Target, a glutathione transferase from Endopterygota (possibly a single domain): MKLYVVDDGPPSLACRMTFKLLNIPFEQIEVNYNVGEHLTETYAKLNPQKEIPVLDDNGFLLSEHIAIMQYICDKYAPDSQAYPKDPTLRALVNHRLCFNMAHFYSAIAPYTLGTIYFEYPRNAVGLKRVHMALEVFEEYLKRIGKKYVVADHITIADFPLVTSMICLEGIAFPYDKFTRVKTWYETFKRENPELWAIAEGGLKVIQEIEKNPPDLSKLDHPIHPVRKTAKH

Starting design, an 87-residue minibinder: RETLEEVLERLAEKYGEDFARAVKDTYDYYYFMYNFWPFFKRPDSPLDFIGTDEFDEDLRDFMRERGMTEEEIREAMREILRELRRL

This is the structural model for those sequences.
């Protein structure tokens, strides 16, 4: 199996943590995001969305990190508690996966990574969106009352949420007032050092590019031209 | 067509600098999300975010936090959208 990834990409890290948790071997293929490798017609043959990650399971091509994680669990570890069969518990796992993609990551990634890759300055509207997402996640942790986001054990639902948190930590965002989120995140790191090592690798890249953003001015990037106009 | 700066100057004159800054921040956020953020929208036009429910509600929420009445909010929203059509 091959997985096409970016080192600091939260969706890619969530897939890598899934492989690690399940002890499933794979070949990691690095995509050069900073030169637009994912925007080429060659890459479009792997994924017409031109997004990362992509799984290649012996000719079976699958994009969308949630679908990849679910597929790996169902095909290669169908009895794992990482993606339980119990309908109620599985519904909560699916809920947290959708919540991260649609609400949590979708607020956090533009605010944190938008400045780095698109020269978009952080502002009060983006900040409000991040705070609202953290408030909702704090409430979900309160309501479930478990060690992790769905259960007292790790599920695939924890991974995308952890990788959204590395974006916040990567820019030194002050999330400490969300005490349940902070406790869950610290518990994940402490109790799961091999999984955390994967996310920590991405965190260190995000911290480095926050300090020294890549110069994308020489790329003919089809999604950047309006950025120059909006700043003037 | 007018520039965003010209629109914001007029809004600042009528409603104050903090109001114009909130409009600018909201405009810049949704402009970025609709046109640059690869995982959000693919609009037909760069300004398709103007008048959407999410754009309008963020502005209304700011105006409520500022203590404006619902009637004041309705009038201000009409004026904001009228001004932004000039871009």
């Amino acid at each position: 199996m091959k997985l096409y990834v970016v080192d600091d990409g939260p969706p890619s890290l969530a897939c890598r943590m899934t492989f690690k948790l399940l002890n499933i071997p794979f070949e990691q293929i690095e995509v050069n995001y900073n030169v637009g490798e994912h925007l080429t017609e060659t890459y479009a043959k792997l994924n017409p969305q031109k997004e990362i990650p992509v799984l290649d399971d012996n000719g079976f091509l699958l994009s969308e990190h949630i679908a990849i994680m679910q597929y790996i669990c169902d095909k290669y570890a169908p009895d794992s508690q990482a993606y339980p069969k119990d309908p109620t518990l599985r519904a909560l796992v699916n809920h947290r996966l959708c919540f991260n993609m649609a609400h949590f990551y979708s607020a956090i990634a533009p605010y944190t990574l938008g400045t780095i890759y698109f020269e978009y300055p952080r502002n009060a509207v983006g900040l409000k969106r991040v705070h609202m997402a953290l408030e909702v996640f704090e409430e979900y942790l309160k309501r479930i009352g478990k060690k992790y986001v769905v259960a007292d054990h790790i599920t695939i639902a924890d991974f995308p949420l952890v990788t959204s948190m590395i974006c916040l930590e990567g820019i030194a965002f002050p999330y400490d007032k969300f005490t349940r989120v902070k406790t869950w995140y610290e518990t994940f790191k402490r109790e799961n050092p091999e999984l955390w090592a994967i996310a920590e690798g991405g965190l260190k890249v995000i911290q480095e590019i926050e300090k020294n953003p890549p110069d994308l001015s020489k790329l003919d990037h089809p999604i950047h031209p309006v950025r120059k106009t909006a700043k003037h | 067509r007018e520039t965003l700066e010209e629109v914001l100057e007029r809004l600042a004159e009528k409603y104050g600098e903090d109001f114009a800054r909130a409009v600018k921040d909201t405009y810049d956020y949704y402009y970025f999300m609709y046109n640059f953020w690869p995982f959000f929208k693919r609009p037909d036009s760069p300004l398709d975010f103007i008048g959407t429910d999410e754009f309008d509600e963020d502005l209304r929420d700011f105006m409520r936090e500022r203590g404006m009445t619902e009637e004041e909010i309705r009038e201000a929203m009409r004026e904001i959208l009228r001004e932004l059509r000039r871009l």

The site on the target pairs a largely hydrophobic patch (A109, P110, F118, Y120) with a more polar stretch from N123 to R129. Binder F32 and M33 in helix 2, and W37 and P38 in the following loop, cover the patch. Binder D25, Y29 and Y30 meet the polar stretch, while acidic residues in helix 3 form salt bridges with target K128 and R129. All structures and binding outcomes here are computational estimates, and none has been measured.

## Round 1: F32W

The swap F32W in helix 2 is predicted to be deleterious. Phenylalanine rests against target P110, F118 and Y120, whereas tryptophan keeps only Y120, suggesting that the larger ring fits the patch poorly. Binder F39 also loses its contact with target E51. The starting design remains the running best.

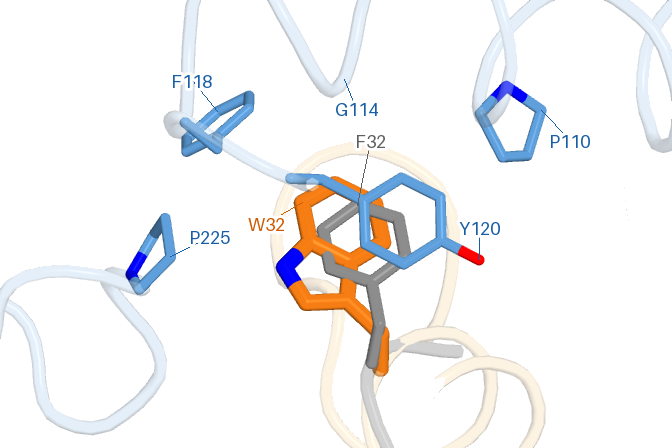
Binder F32W, with the old side chain in gray, the new one in orange and target residues, including P110, F118 and Y120, in blue. Only one of the repeated predictions is pictured each time, with dashes for its possible hydrogen bonds; the discussion ignores those that don't recur across predictions.

## Round 2: F39G

With F39G in the loop, the design is predicted to bind more tightly and becomes the running best. Glycine gives up the contact with target E51, but binder F32 now reaches target G114, and binder Y29 gains a hydrogen bond to target R129. Removing the ring, or making the loop more flexible, may let helix 2 settle better.

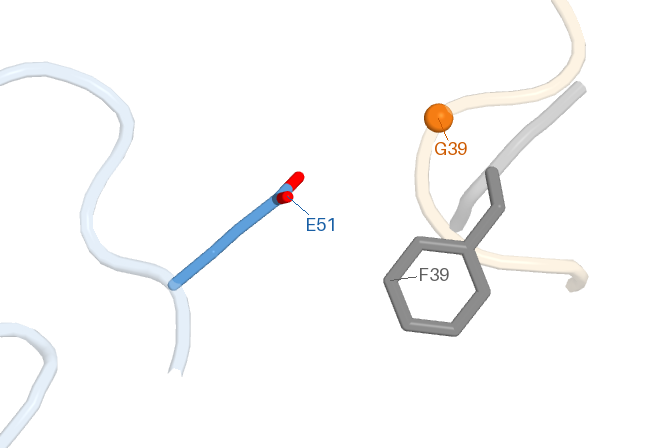
Binder F39G beside target E51.

## Round 3: Y29E and Y30F

Combining Y29E and Y30F in helix 2 sends computed binding sharply down. In the running best, both tyrosines hydrogen-bond to target R129, and Y29 also lies against target V125 and G126. The variant cannot be placed reliably, so its contacts are unknown. Losing the ring at 29, the hydroxyl at 30 or both could be responsible, and neither swap is kept.

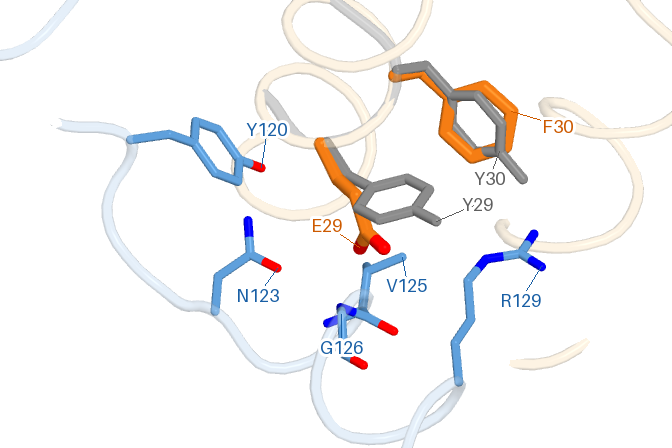
Binder Y29E and Y30F, laid onto the earlier design's pose, near target V125, G126 and R129.

## Round 4: D28H and W37Y

The design with D28H in helix 2 and W37Y in the loop ranks far lower and is dropped. Tryptophan spans target A109, P110, L113 and F118, while the smaller tyrosine reaches only the first two. Binder H28 makes fuller contact with target Y120 than aspartate does, and binder Y29 loses its hydrogen bond to target R129. Reduced hydrophobic coverage is a plausible cause, though the swaps are not tested separately.

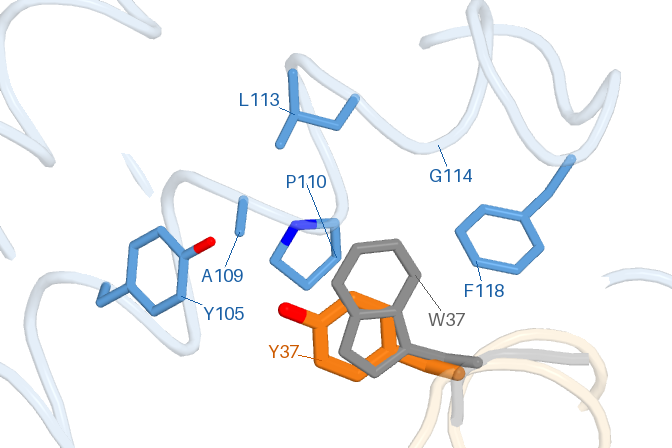
Binder W37Y with target A109, P110, L113 and F118.

## Round 5: F32Y and F36D

The modelled interaction gets weaker with F32Y and F36D, both in helix 2. Binder Y32 retains target P110, F118 and Y120 but loses G114, and position 36 only grazes target F118 before and after. New contacts from binder Y31 to target H232 and binder D61 to target K128 appear, while binder Y29's hydrogen bond to target R129 disappears. The running best stands.

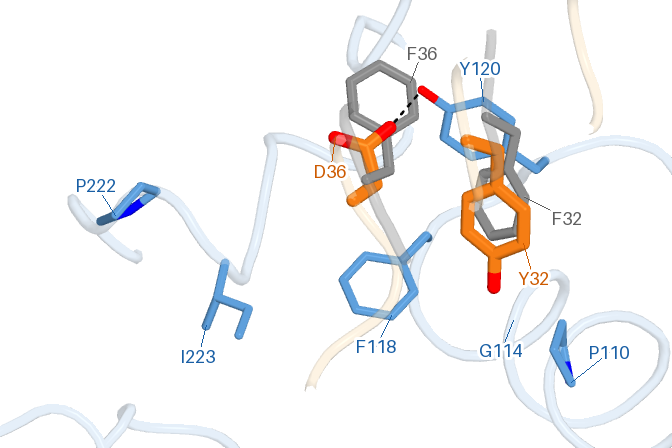
Binder F32Y and F36D near target P110, G114, F118 and Y120.

## Round 6: F36H

F36H is predicted to be neutral and is not carried forward. Phenylalanine only brushes target F118, and histidine makes similarly faint contact with target F118 and P225. This helix 2 position seems peripheral enough to accept a more polar ring.

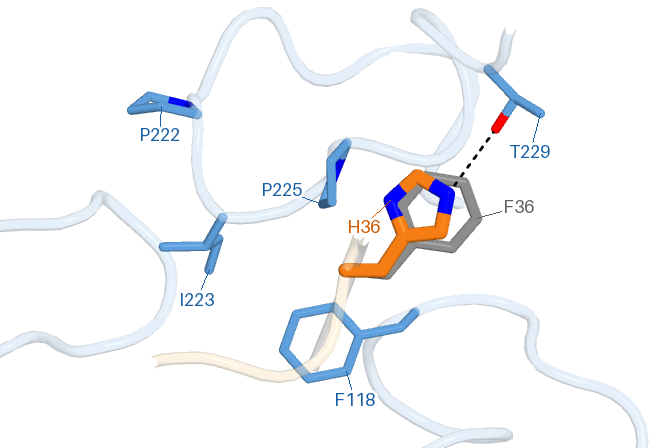
Binder F36H near target F118 and P225.

## Round 7: F36L

Computed binding is essentially unchanged by F36L, so phenylalanine stays. Leucine also just skims target F118, which suggests that an aromatic ring is unnecessary here. A salt bridge forms between binder D61 and target K128 without an evident net gain.

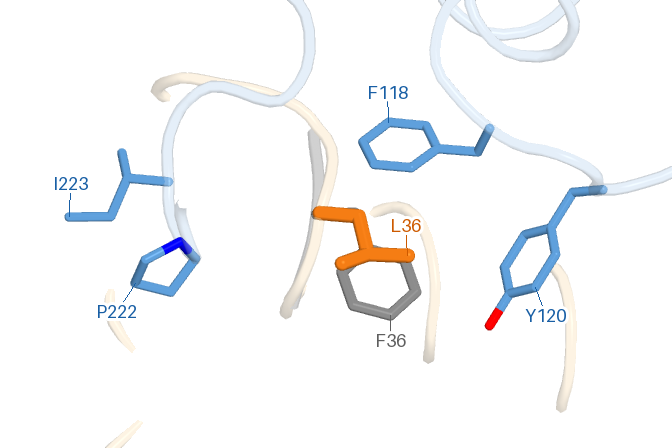
Binder F36L near target F118 and Y120.

## Round 8: Y29H and D58E

Y29H in helix 2 with D58E in helix 3 ranks about level with the running best and is not adopted. Histidine still touches target V125 and R129, but lacks tyrosine's contact with G126 and its hydrogen bonds to Y120 and R129. The longer acid at binder 58 moves its salt bridge from target R129 to K128 and meets V125. Gains and losses may cancel, or both swaps may matter little.

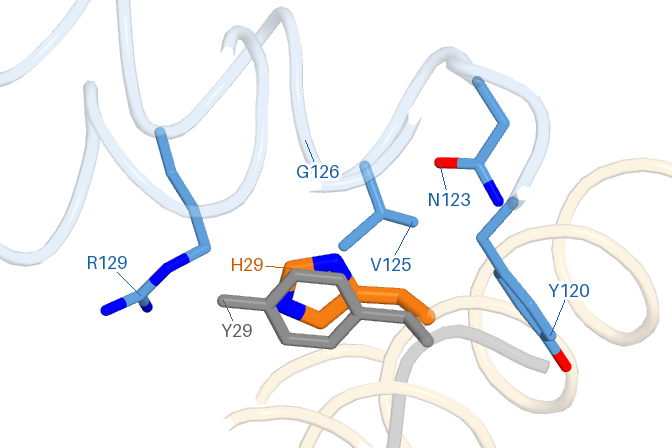
Binder Y29H with target Y120, V125, G126 and R129.

## Round 9: P38Y

The loop swap P38Y gives a design predicted to bind more weakly. Proline sits against target F118, whereas tyrosine finds no lasting partner and the binder shifts. Binder F32 trades target G114 and F118 for P121, and binder F36 moves onto target A109 and P110. Proline, which is retained, may hold the loop in a shape that suits the patch.

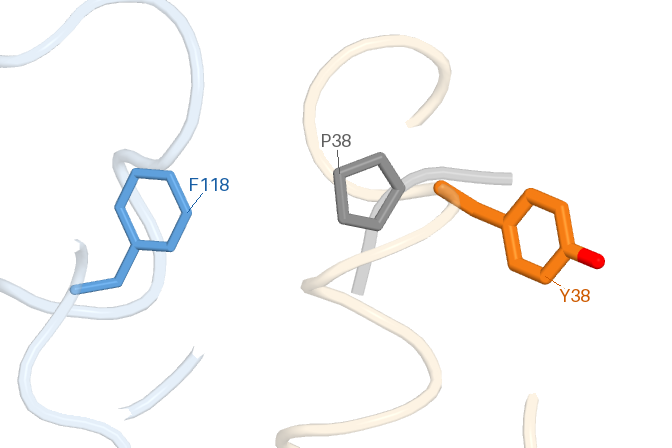
Binder P38Y beside target F118.

## Round 10: F32Y

On its own, F32Y is predicted to be deleterious and is discarded. Of target P110, G114, F118 and Y120, the new ring keeps only Y120, although binder Y31 picks up target H232. The added hydroxyl is probably hard to accommodate against this nonpolar surface, and could be enough to explain round 5.

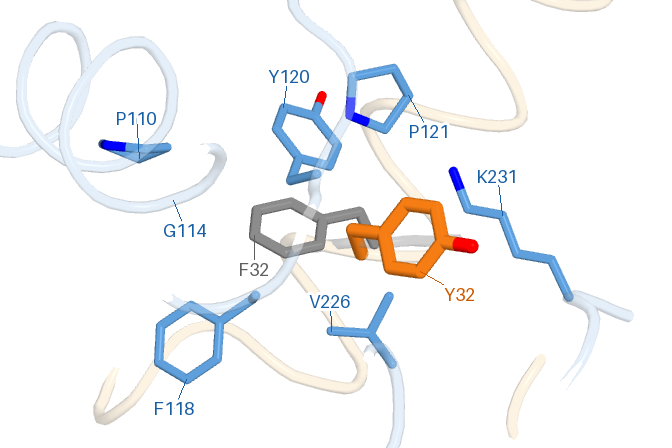
Binder F32Y with target P110, G114, F118 and Y120.

## Round 11: D28E and F32Y

Pairing D28E with F32Y also ranks lower, leaving the running best in place. Binder position 28 goes from glancing contact to a backbone hydrogen bond with target Y120. However, binder Y32 misses target P110 and G114, and binder Y29 no longer hydrogen-bonds to target R129. Every F32Y variant loses G114, consistent with a poorly seated ring.

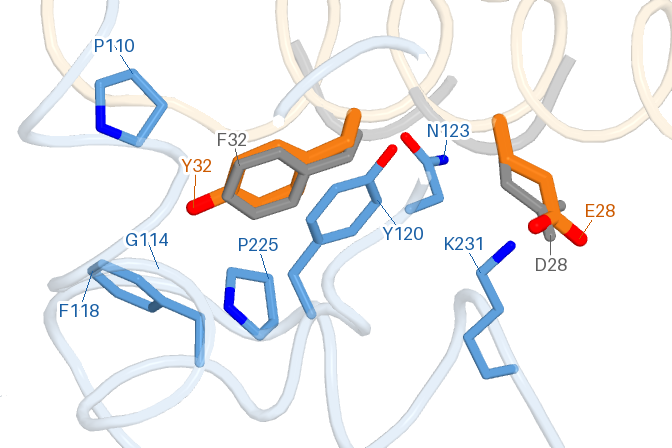
Binder F32Y and D28E near target P110, G114, F118, Y120 and N123.

## Round 12: F40Y and D58T

F40Y in the loop and D58T in helix 3 are together predicted to be beneficial, and both join F39G in the running best. Threonine replaces the salt bridge to target R129 with a hydrogen bond and adds contact with target V125. Its hydroxyl and methyl groups plausibly suit this mixed surface. Binder position 40 has no stable target contact with either ring, but an indirect contribution cannot be excluded.

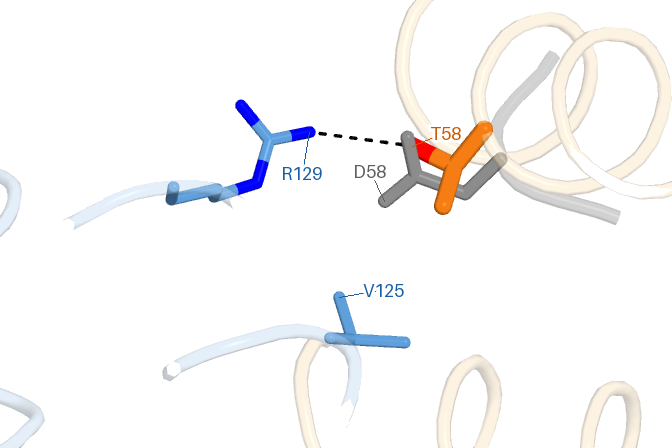
Binder D58T with target V125 and R129.

## Round 13: F36Y

The modelled interaction holds about steady with F36Y, which is not kept. Both rings make only light contact around target F118 and T229. As with histidine and leucine, the position appears too loosely engaged for the swap to matter.

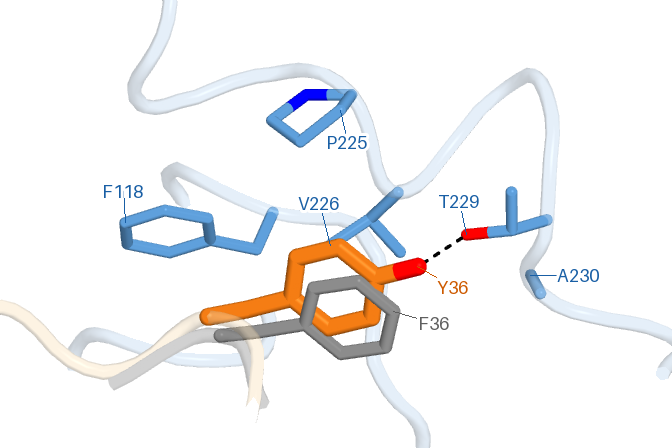
Binder F36Y near target F118, P225 and T229.

## Round 14: Y30A and E54Y

With Y30A in helix 2 and E54Y in helix 3, the design is predicted to bind much more weakly and is set aside. Alanine cannot make tyrosine's hydrogen bond to target R129, and position 54, previously without a steady contact, scarcely reaches that arginine. The binder repositions, bringing its F36 onto target F118 and its Y40 onto target Q49. Together with round 3, this suggests that binder Y30 matters, though neither round isolates it.

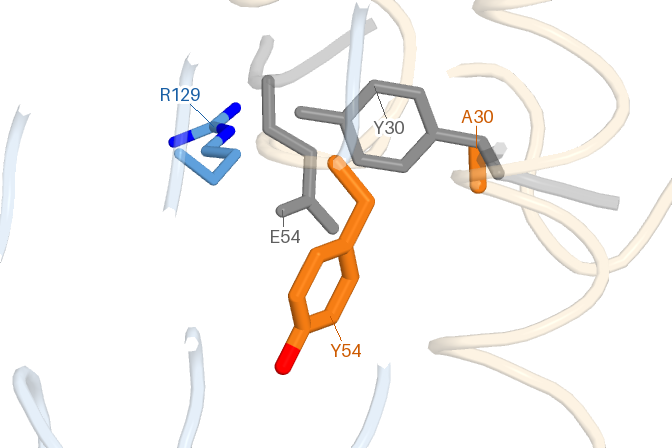
Binder Y30A and E54Y with target R129.

## Round 15: F32I and T58Q

Computed binding goes down steeply with F32I in helix 2 and T58Q in helix 3, so neither is retained. Glutamine preserves threonine's contacts with target V125 and R129, but isoleucine loses target G114 and F118. The pose changes: binder W37 and P38 leave target F118, and binder F36 takes over target L113 from W37. The contacts point toward the branched isoleucine as a poor substitute for a flat ring, but glutamine may share the cost.

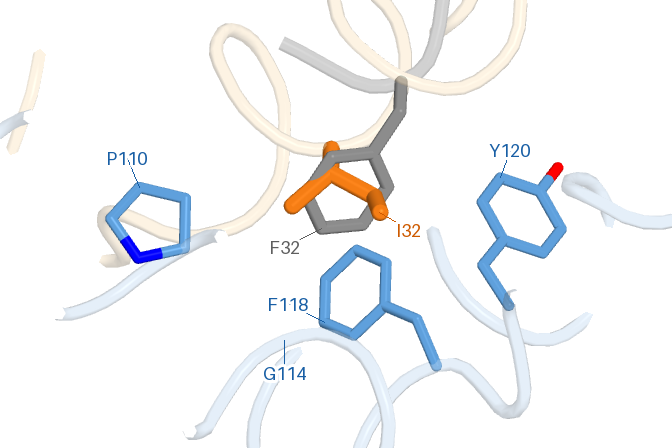
Binder F32I with target P110, G114, F118 and Y120.

## The overall best design

The round 12 design, carrying F39G, F40Y and D58T, ranks far higher than the start and has a confidently predicted interface.

Its sequence: RETLEEVLERLAEKYGEDFARAVKDTYDYYYFMYNFWPGYKRPDSPLDFIGTDEFDETLRDFMRERGMTEEEIREAMREILRELRRL

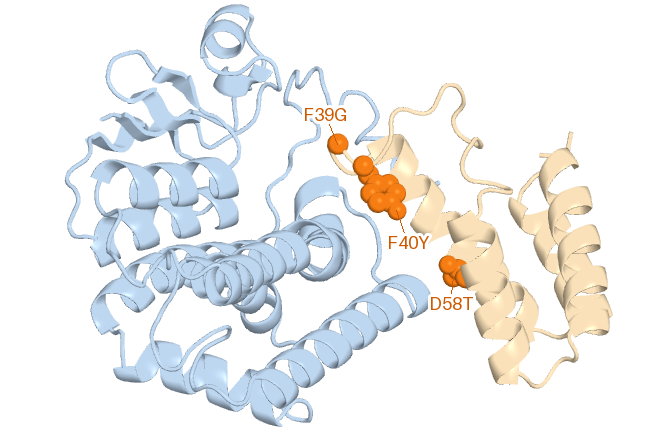
The final complex, with the target in pale blue, the binder in pale orange and the side chains that differ from the start as orange spheres.

## What this target wants

The predictions favor close hydrophobic coverage around target P110 and F118, supplied by binder F32, M33, W37 and P38. Phenylalanine is the best residue tried at 32: tryptophan and tyrosine each rank lower alone, and isoleucine far lower in a pair. Proline is preferred to tyrosine at 38, and a paired swap supports keeping the broad tryptophan ring at 37. Glycine is favored over phenylalanine at 39, while 36 accepts histidine, leucine or tyrosine with little effect.

Around target V125 and R129, the models favor binder Y30 as a hydrogen-bond partner, a ring at 29, and threonine at 58 alongside Y40, all on the evidence of paired swaps. Binder D25 and D28 add backbone hydrogen bonds with target N123 and Y120, and binder E65 forms a salt bridge with target K128, though their individual contributions are untested. The predictions argue most against combinations that pull binder F32 or W37 off target F118, or that remove binder Y30's hydrogen bond to target R129.